Side-chain replacements in a minibinder against rubrerythrin

The target was rubrerythrin from Deferribacterales.

Target sequence: MNFALIGALKTAYEAEKEGMRSYLHFAKETNVAGGKDMFIQLALDEVDHMELIQNFMEKTLKGETFTTVEVPAGRLSKIMPDLQDASRQKIDKASVSDEQALKIAMEQEVKARTFYLEEAGKADDAVVKELFEKLAGVEQKHYDILKAELDFMHEDGFWFDAMEFSLEK

Starting binder sequence: NEAEEILEEADELIVELLDEFEKKDFSIKKYRKILEILAKIMQIWIKVEESKDDEEEFEKEMEKMEELLEKLAELINQ

Folding the sequences together gives this model.
Amino acid sequence: MNFALIGALKTAYEAEKEGMRSYLHFAKETNVAGGKDMFIQLALDEVDHMELIQNFMEKTLKGETFTTVEVPAGRLSKIMPDLQDASRQKIDKASVSDEQALKIAMEQEVKARTFYLEEAGKADDAVVKELFEKLAGVEQKHYDILKAELDFMHEDGFWFDAMEFSLEK
Amino acid sequence: NEAEEILEEADELIVELLDEFEKKDFSIKKYRKILEILAKIMQIWIKVEESKDDEEEFEKEMEKMEELLEKLAELINQ
């Protein structure tokens, strides 16, 4: 039984759970439905990661081998609309608390990505390494979406529909 | 007014989820299902704001949100 791996997976699970809590808190705090939707979608990504990590913990505890890993790309990347509909980019005025929530969320995503890259560097098993690398990739996408919204707030003082802003296909 | 009440109800449900979060028997599958319904409600709410000039479409979308809120309340109480 690999105790170091179990420790890392447990740490990852708790970090994802805390991230989900933070996103639900931010969804509750914003007065903007588009912001609530964005934060709930990010919380859903955290839930998907928790389940994946739990499955890896269960296999590790049972002494089973890992064969493959599939990490979801992210819920926002699948439902993002066409950029051609620019008339729908601005939805509501941003508040100072919305800006603060985005900054806090961005810091949390940097910490999560850093942790996953460190654990990928320590991993002896190729599938475990891939798990952590792909999780780090999703956290980078989360950061990019949050930064894009923050940048629009700084320039216009409004929320933009992040679902229509994404350049990712 | 009616749309604002739905947002307030959604906020109350989020608070309940945050409180439940500390429970020993936390269920990933239950939480995912609840959050997916909440996201759907927010997406319909945005559509309601965009169709404010179409009274028939507005009422249709409001009814969808109310049905989803009822389903969500039932799921949380399981």
């Amino acid at each position: 039984m690999n105790f170091a791996l179990i420790g890392a997976l447990k740490t990852a699970y708790e970090a994802e759970k805390e991230g989900m809590r933070s996103y639900l808190h931010f969804a509750k705090e914003t007065n903007v439905a588009g912001g609530k939707d964005m934060f709930i979608q990010l919380a859903l990504d955290e839930v998907d990661h928790m389940e994946l990590i739990q499955n890896f913990m269960e296999k590790t505890l049972k002494g089973e081998t890992f064969t493959t890993v599939e990490v979801p790309a992210g819920r926002l990347s699948k439902i993002m609309p066409d950029l051609q509909d620019a008339s729908r980019q601005k939805i509501d005025k941003a508040s100072v608390s919305d800006e603060q929530a985005l900054k806090i969320a961005m810091e949390q995503e940097v910490k999560a990505r850093t942790f996953y890259l460190e654990e990928a560097g320590k991993a002896d098993d190729a599938v475990v390494k891939e798990l952590f690398e792909k999780l780090a990739g999703v956290e980078q996408k989360h950061y990019d979406i949050l930064k894009a919204e923050l940048d629009f707030m700084h320039e216009d003082g409004f929320w933009f529909d992040a679902m229509e802003f994404s350049l990712e296909k | 007014n009616e749309a604002e009440e739905i947002l307030e109800e959604a906020d109350e449900l989020i608070v309940e989820l945050l409180d439940e979060f500390e429970k020993k028997d936390f269920s990933i599958k239950k939480y995912r299902k609840i959050l997916e319904i909440l996201a759907k409600i927010m997406q319909i709410w945005i559509k309601v704001e965009e169709s404010k000039d179409d009274e028939e479409e507005f009422e249709k979308e409001m009814e969808k949100m109310e049905e989803l809120l009822e389903k969500l309340a039932e799921l949380i109480n399981q």

All structures and binding effects here were computed rather than measured, and they may be mistaken.

1. The starting design served as the first template, the best design so far against which a variant was judged, and received Phe21Tyr, Arg32Glu and Met42Gln. On the binder's first helix, Phe21 had rested against target Lys17, Met20 and Arg21. On the second, Arg32 had formed salt bridges with target Asp48 and Glu51 near target Arg75, and Met42 had touched target Lys36 and Asp37. The result was a large predicted loss. Tyr21 hydrogen-bonded to the backbone of target Lys17, and Gln42 kept the same neighbours. Glu32 paired with target Arg75 but faced both acidic former partners, so repulsion probably contributed.

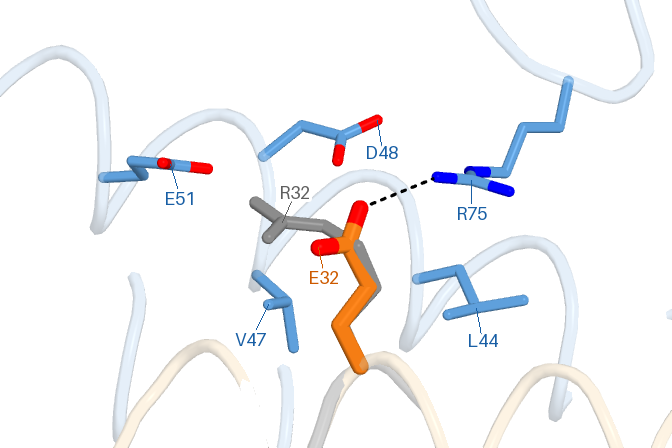
Arg32Glu beside target Asp48, Glu51 and Arg75, with the old side chain in gray, the new one in orange and target residues in blue. Here and below, any dashes link polar atoms that lie close in one sampled model; the discussion ignores those that don't recur across predictions.

2. Asp11Trp, Ile14Tyr and Phe21Gln all lay on the first helix. Asp11 had formed a salt bridge with target Lys36, Ile14 had touched target Leu24, Ala27 and Lys28, and Phe21 had covered target Lys17, Met20 and Arg21. Predicted binding was much weaker. Trp11 lay against target Ala27 and Lys28, while Tyr14 kept only target Leu24 and Gln21 only target Arg21. The two new rings may have disturbed the fit of the helix, while glutamine offered less nonpolar surface than phenylalanine.

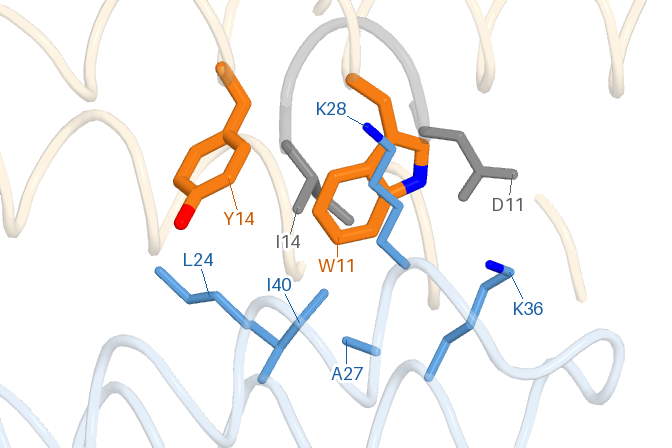
Asp11Trp and Ile14Tyr with target Leu24, Ala27, Lys28 and Lys36.

3. This variant combined Leu18Ala and Phe21Met on the first helix with Leu38Ile on the second. Leu18 had contacted target Arg21 and Leu24, Phe21 the patch around target Met20, and Leu38 target Ile40. Computed binding went down. Met21 and Ile38 preserved their predecessors' partners, but the short Ala18 no longer reached target Arg21, and binder Glu50 came close to the like-charged target Asp161. Thinner packing and that repulsion were both plausible causes.

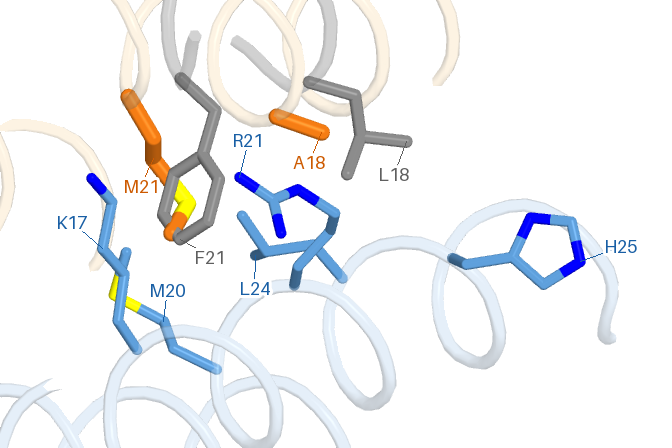
Phe21Met and Leu18Ala with target Lys17, Met20, Arg21 and Leu24.

4. Next came Val15Lys, Leu18Gln and Gln43His. On the first helix, Val15 had leaned on target Lys28 and Leu18 on target Arg21 and Leu24; on the second, Gln43 had met target Asp37. Predicted affinity was far lower. Lys15 still touched target Lys28, but Gln18 retained only target Leu24, and His43 merely grazed target Asp37. A polar amide against a leucine may have been costly, although its effect could not be separated from the others.

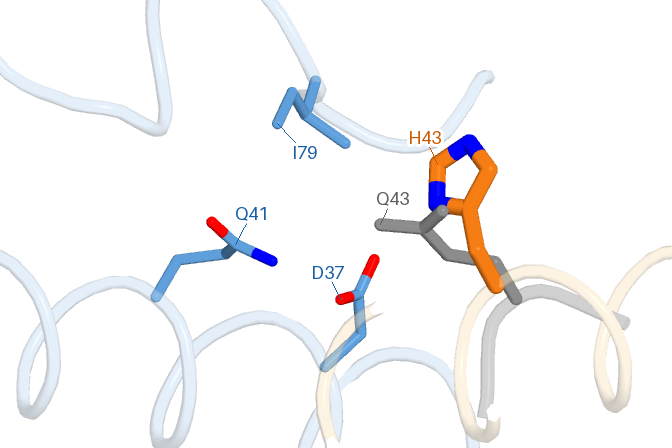
Gln43His with target Asp37, Gln41 and Ile79.

5. Glu22Ile and Asp25Glu altered the end of the first helix and the loop after it. Glu22 had formed a salt bridge with target Arg21, whereas Asp25 had no lasting partner. The pair brought a predicted gain, and this variant became the template. Ile22 settled against target Leu24 and His25 and made a backbone hydrogen bond to target Arg21. Glu25 formed salt bridges with target Lys17 and Arg21, and binder Asp19 gained one with target Lys28. The replacements may have been complementary, with the longer loop acid taking over the charge pairing while isoleucine added nonpolar contact.

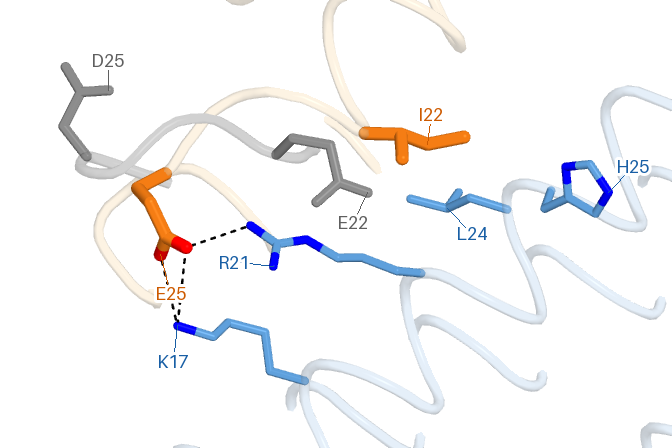
Glu22Ile and Asp25Glu with target Lys17, Arg21, Leu24 and His25, the earlier binder superimposed on the variant's pose.

6. Leu18Trp and Leu35Asp changed a leucine on each helix. In the new template, Leu18 had touched target Lys28, and Leu35 had sat among target Met20, Leu24, Ala43, Leu44 and Val47. The variant was expected to be a much weaker binder. It could not be placed reliably on the target, so its contacts were unknown. Burying a carboxylate in a nonpolar patch strips away its water without supplying a partner, which made Asp35 a likely cause, though the bulk of Trp18 may also have mattered.

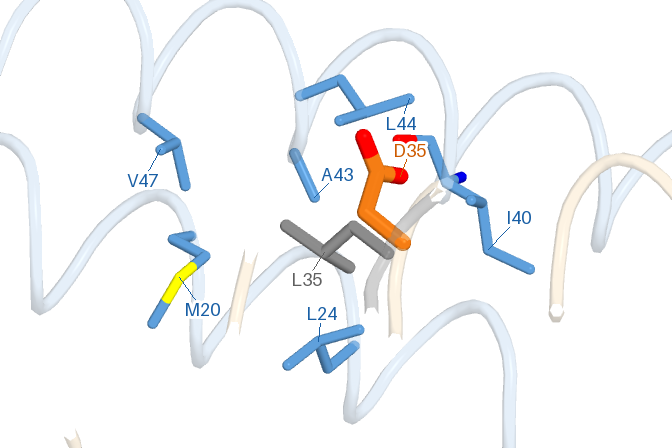
Leu35Asp superimposed on the template's pose, among target Met20, Leu24, Ala43, Leu44 and Val47.

7. Glu25Asp restored the original loop residue, and Leu38Trp enlarged a side chain on the second helix. Glu25 had paired with target Lys17 and Arg21, and Leu38 had rested on target Ile40. Computed binding fell sharply. Asp25, shorter by one methylene group, lost the salt bridges and only brushed target Lys17, while Trp38 touched target Ala27 and Ile40. Binder Tyr31 also lost contact with target Lys17 and Met50. This suggested that the loop acid needed reach as well as charge, although the tryptophan could also have shifted the helix.

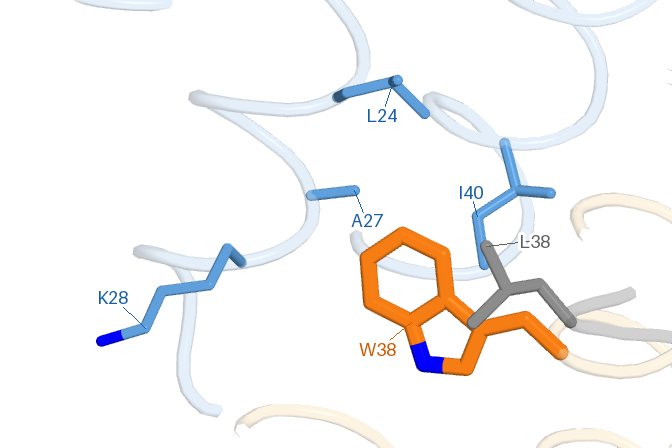
Leu38Trp with target Leu24, Ala27, Lys28 and Ile40.

8. Leu38Arg was paired with Glu49Gln on the second helix. Leu38 had contacted target Ile40, and Glu49 had lain near the similarly charged target Asp92. A large predicted loss followed. Gln49 had no persistent contact, while Arg38 stayed on target Ile40 but brought its positive charge close to target Lys36. Binder Ile22 and Lys24 also lost their backbone hydrogen bonds to target Arg21. The arginine probably cost more than removing the acid could return.

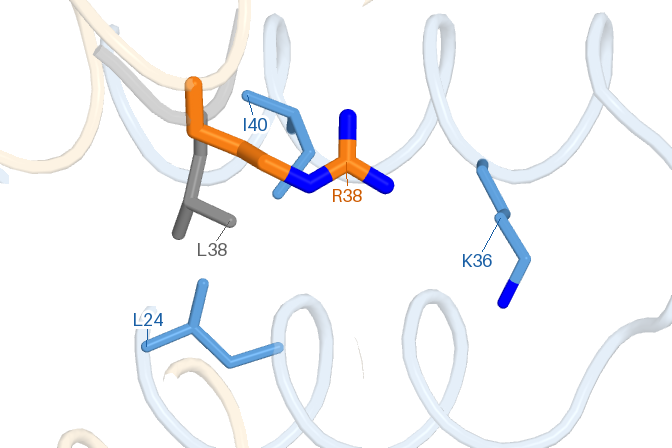
Leu38Arg with target Leu24, Lys36 and Ile40.

9. Asp11Glu, Leu35Val and Met42Trp were made together. Asp11 had paired with target Lys36, Leu35 had filled the nonpolar patch around target Leu44, and Met42 had lain across target Lys36, Asp37 and Ile40. Predicted binding was far weaker. Glu11 did not keep the salt bridge, Trp42 lost target Asp37, and binder Ile22 came away from target Leu24 and His25. Val35 retained all the leucine's neighbours, though perhaps less snugly. A rigid indole in place of flexible methionine may have unsettled the fit.

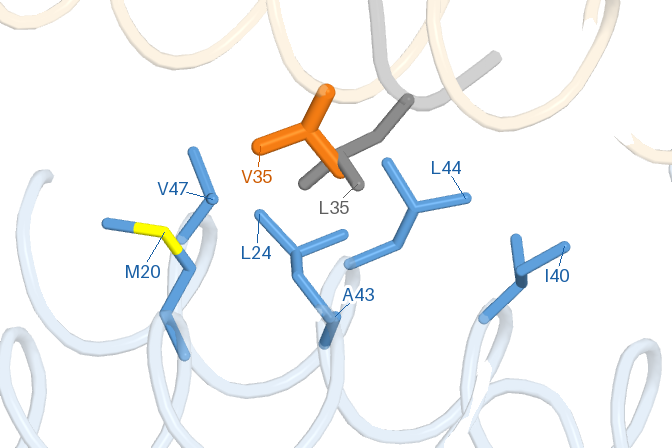
Leu35Val with target Met20, Leu24, Ala43, Leu44 and Val47.

10. Another variant joined Leu38Ile to Met42Trp. Both original residues had touched target Ile40, and Met42 had also reached target Lys36 and Asp37. Predicted affinity was much lower. Ile38 remained on target Ile40, and Trp42 exchanged target Asp37 for target Ala27. These modest contact changes did not explain so large an effect. Tryptophan at binder position 42 was the common suspect in this variant and the previous one, but Ile38 had also appeared in an earlier predicted loss.

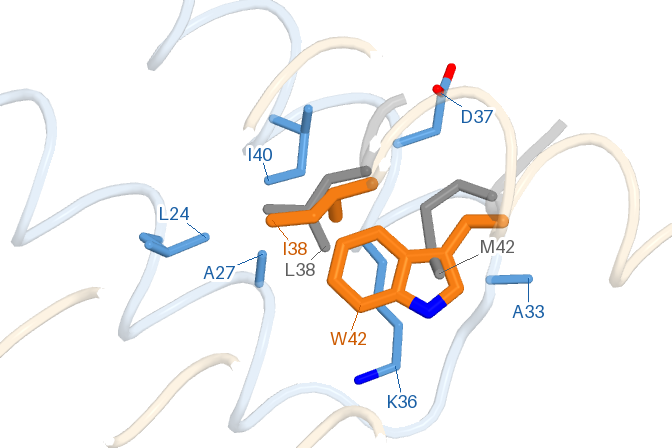
Met42Trp and Leu38Ile with target Ala27, Lys36, Asp37 and Ile40.

11. Ile28Val, Tyr31Gln and Ile46His spanned the second helix. Ile28 had contacted target Tyr13, Met50, Glu51 and Gln54. Tyr31 had touched target Lys17, Met20, Val47 and Met50 and hydrogen-bonded to target Arg21, and Ile46 had rested on target Ala33. Computed binding was about the same, and the template was retained. Val28 lost target Gln54 and Gln31 kept only target Met20, while His46 added a hydrogen bond to target Asp37. Either that bond offset the lost contacts, or those contacts had contributed little.

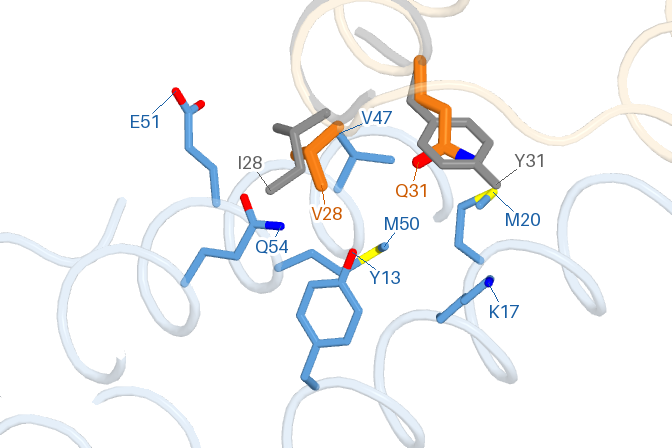
Ile28Val and Tyr31Gln with target Tyr13, Met20, Met50, Glu51 and Gln54.

12. Asp11Asn and Leu18Ile were size-preserving replacements on the first helix, where Asp11 had paired with target Lys36 and Leu18 had touched target Lys28. Predicted affinity was essentially unchanged, and neither was carried forward. Asn11 made only glancing contact with target Lys36, while Ile18 reached both target Leu24 and Lys28. The salt bridge therefore seemed dispensable, unless the added nonpolar contact compensated for it.

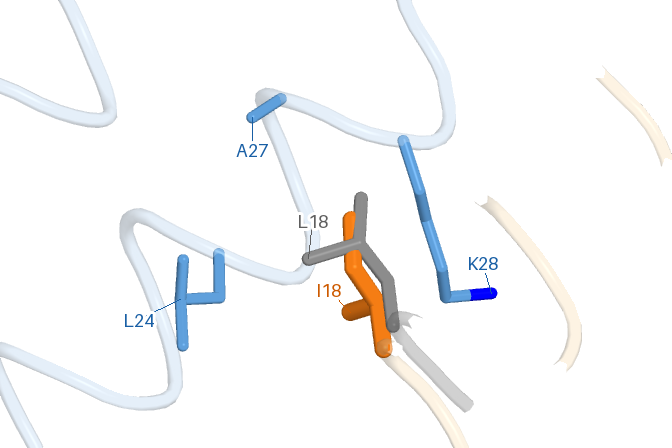
Leu18Ile with target Leu24, Ala27 and Lys28.

13. Val15Arg, Lys24Arg and Glu49Gln changed the first helix, the loop and the second helix, respectively. Val15 had touched target Lys28, Lys24 had made a backbone hydrogen bond to target Arg21, and Glu49 had sat near target Asp92. This variant was expected to be a stronger binder and became the template. Arg15 lay along target Lys28 and hydrogen-bonded to its backbone, Arg24 preserved the existing bond, and Gln49 removed a pairing of like charges. The new bond and the reduced repulsion could both have helped. Lysine at binder position 15 had made no such bond in variant 4, hinting that arginine's geometry mattered more than its charge.

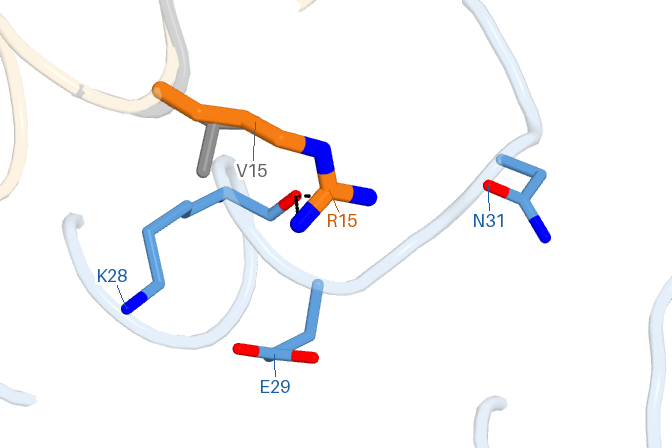
Val15Arg with target Lys28, Glu29 and Asn31.

14. Leu35Val and Gln43His were introduced into the updated template. Leu35 had nestled among target Met20, Ile40, Ala43, Leu44 and Val47, while Gln43 had only skimmed target Asp37 and Met163. Predicted binding was weaker. Val35 gained target Leu24 but lost target Ile40 and Ala43, and His43 found no stable partner. Binder Arg15 and Asp19 also lost their hydrogen bond and salt bridge to target Lys28. The shorter valine may have changed how both helices were seated, though histidine could not be excluded as a cause.

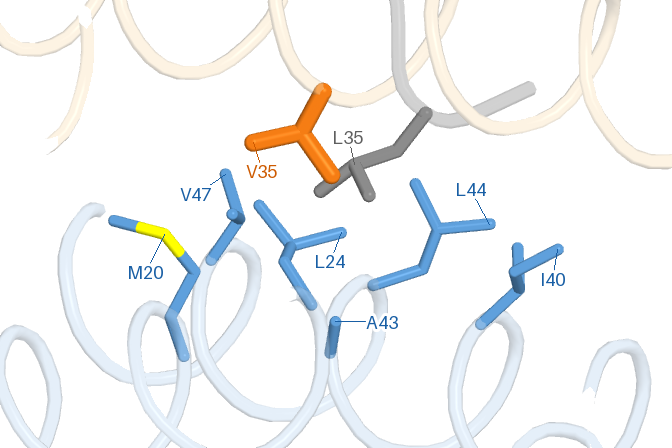
Leu35Val amid target Met20, Leu24, Ile40, Ala43, Leu44 and Val47.

15. Ile28Glu, Met42His and Trp45Met all fell on the second helix. Ile28 had touched target Tyr13, Met50, Glu51 and Gln54, Met42 had covered target Lys36, Asp37 and Ile40, and Trp45 had rested on target Ala33. Computed binding dropped steeply. No dependable bound arrangement emerged, so only the template's contacts offered clues. Glu28 would have put an acid beside target Glu51, while the other replacements may have reduced nonpolar contact farther along the helix.

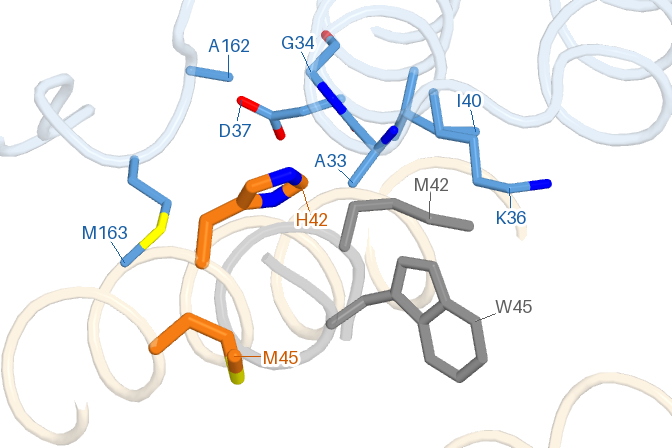
Met42His and Trp45Met superimposed on the template's pose, with target Ala33, Lys36, Asp37 and Ile40.

The best design overall was variant 13, which carried Val15Arg, Glu22Ile, Lys24Arg, Asp25Glu and Glu49Gln. Its predicted affinity was far higher than that of the starting design, and its interface was modelled with confidence.

Final binder sequence: NEAEEILEEADELIRELLDEFIKREFSIKKYRKILEILAKIMQIWIKVQESKDDEEEFEKEMEKMEELLEKLAELINQ

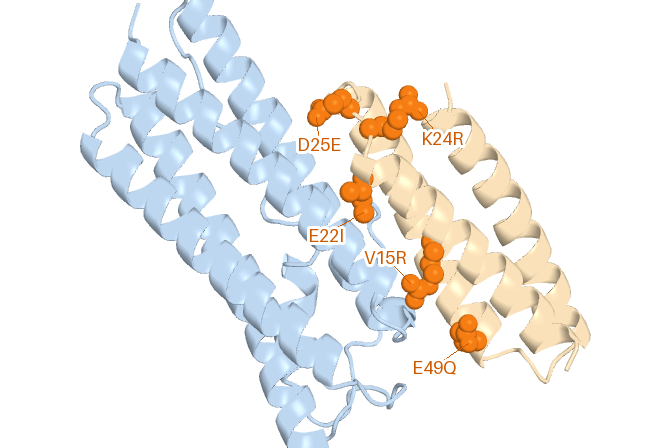
The whole final complex, with the target in pale blue, the binder in pale orange and side chains that differ from the start as orange spheres.

Against this target, the predictions favored a nonpolar face on the binder's second helix: Leu35 in the patch formed by target Met20, Ile40, Ala43, Leu44 and Val47, with Leu38 and a flexible Met42 around target Ile40. Beside it, binder Arg32 matched the acidic target Asp48 and Glu51. On the first helix and loop, they favored nonpolar side chains at positions 18, 21 and 22 near target Leu24, His25 and Lys28, a glutamate at 25 long enough to reach target Lys17 and Arg21, and Arg15 and Asp19 engaging target Lys28. A neutral residue at binder position 49 avoided a like charge near target Asp92, and binder positions 11, 28, 31 and 46 showed some latitude.

The predictions disfavored variants with an acid at binder position 28, 32 or 35, arginine at 38, tryptophan at 18, 38 or 42, or a shorter side chain at 25 or 35. Every variant that replaced binder Phe21, Leu35, Leu38 or Met42 also showed a predicted loss. Because replacements always came in combination, these preferences for individual positions remained inferences.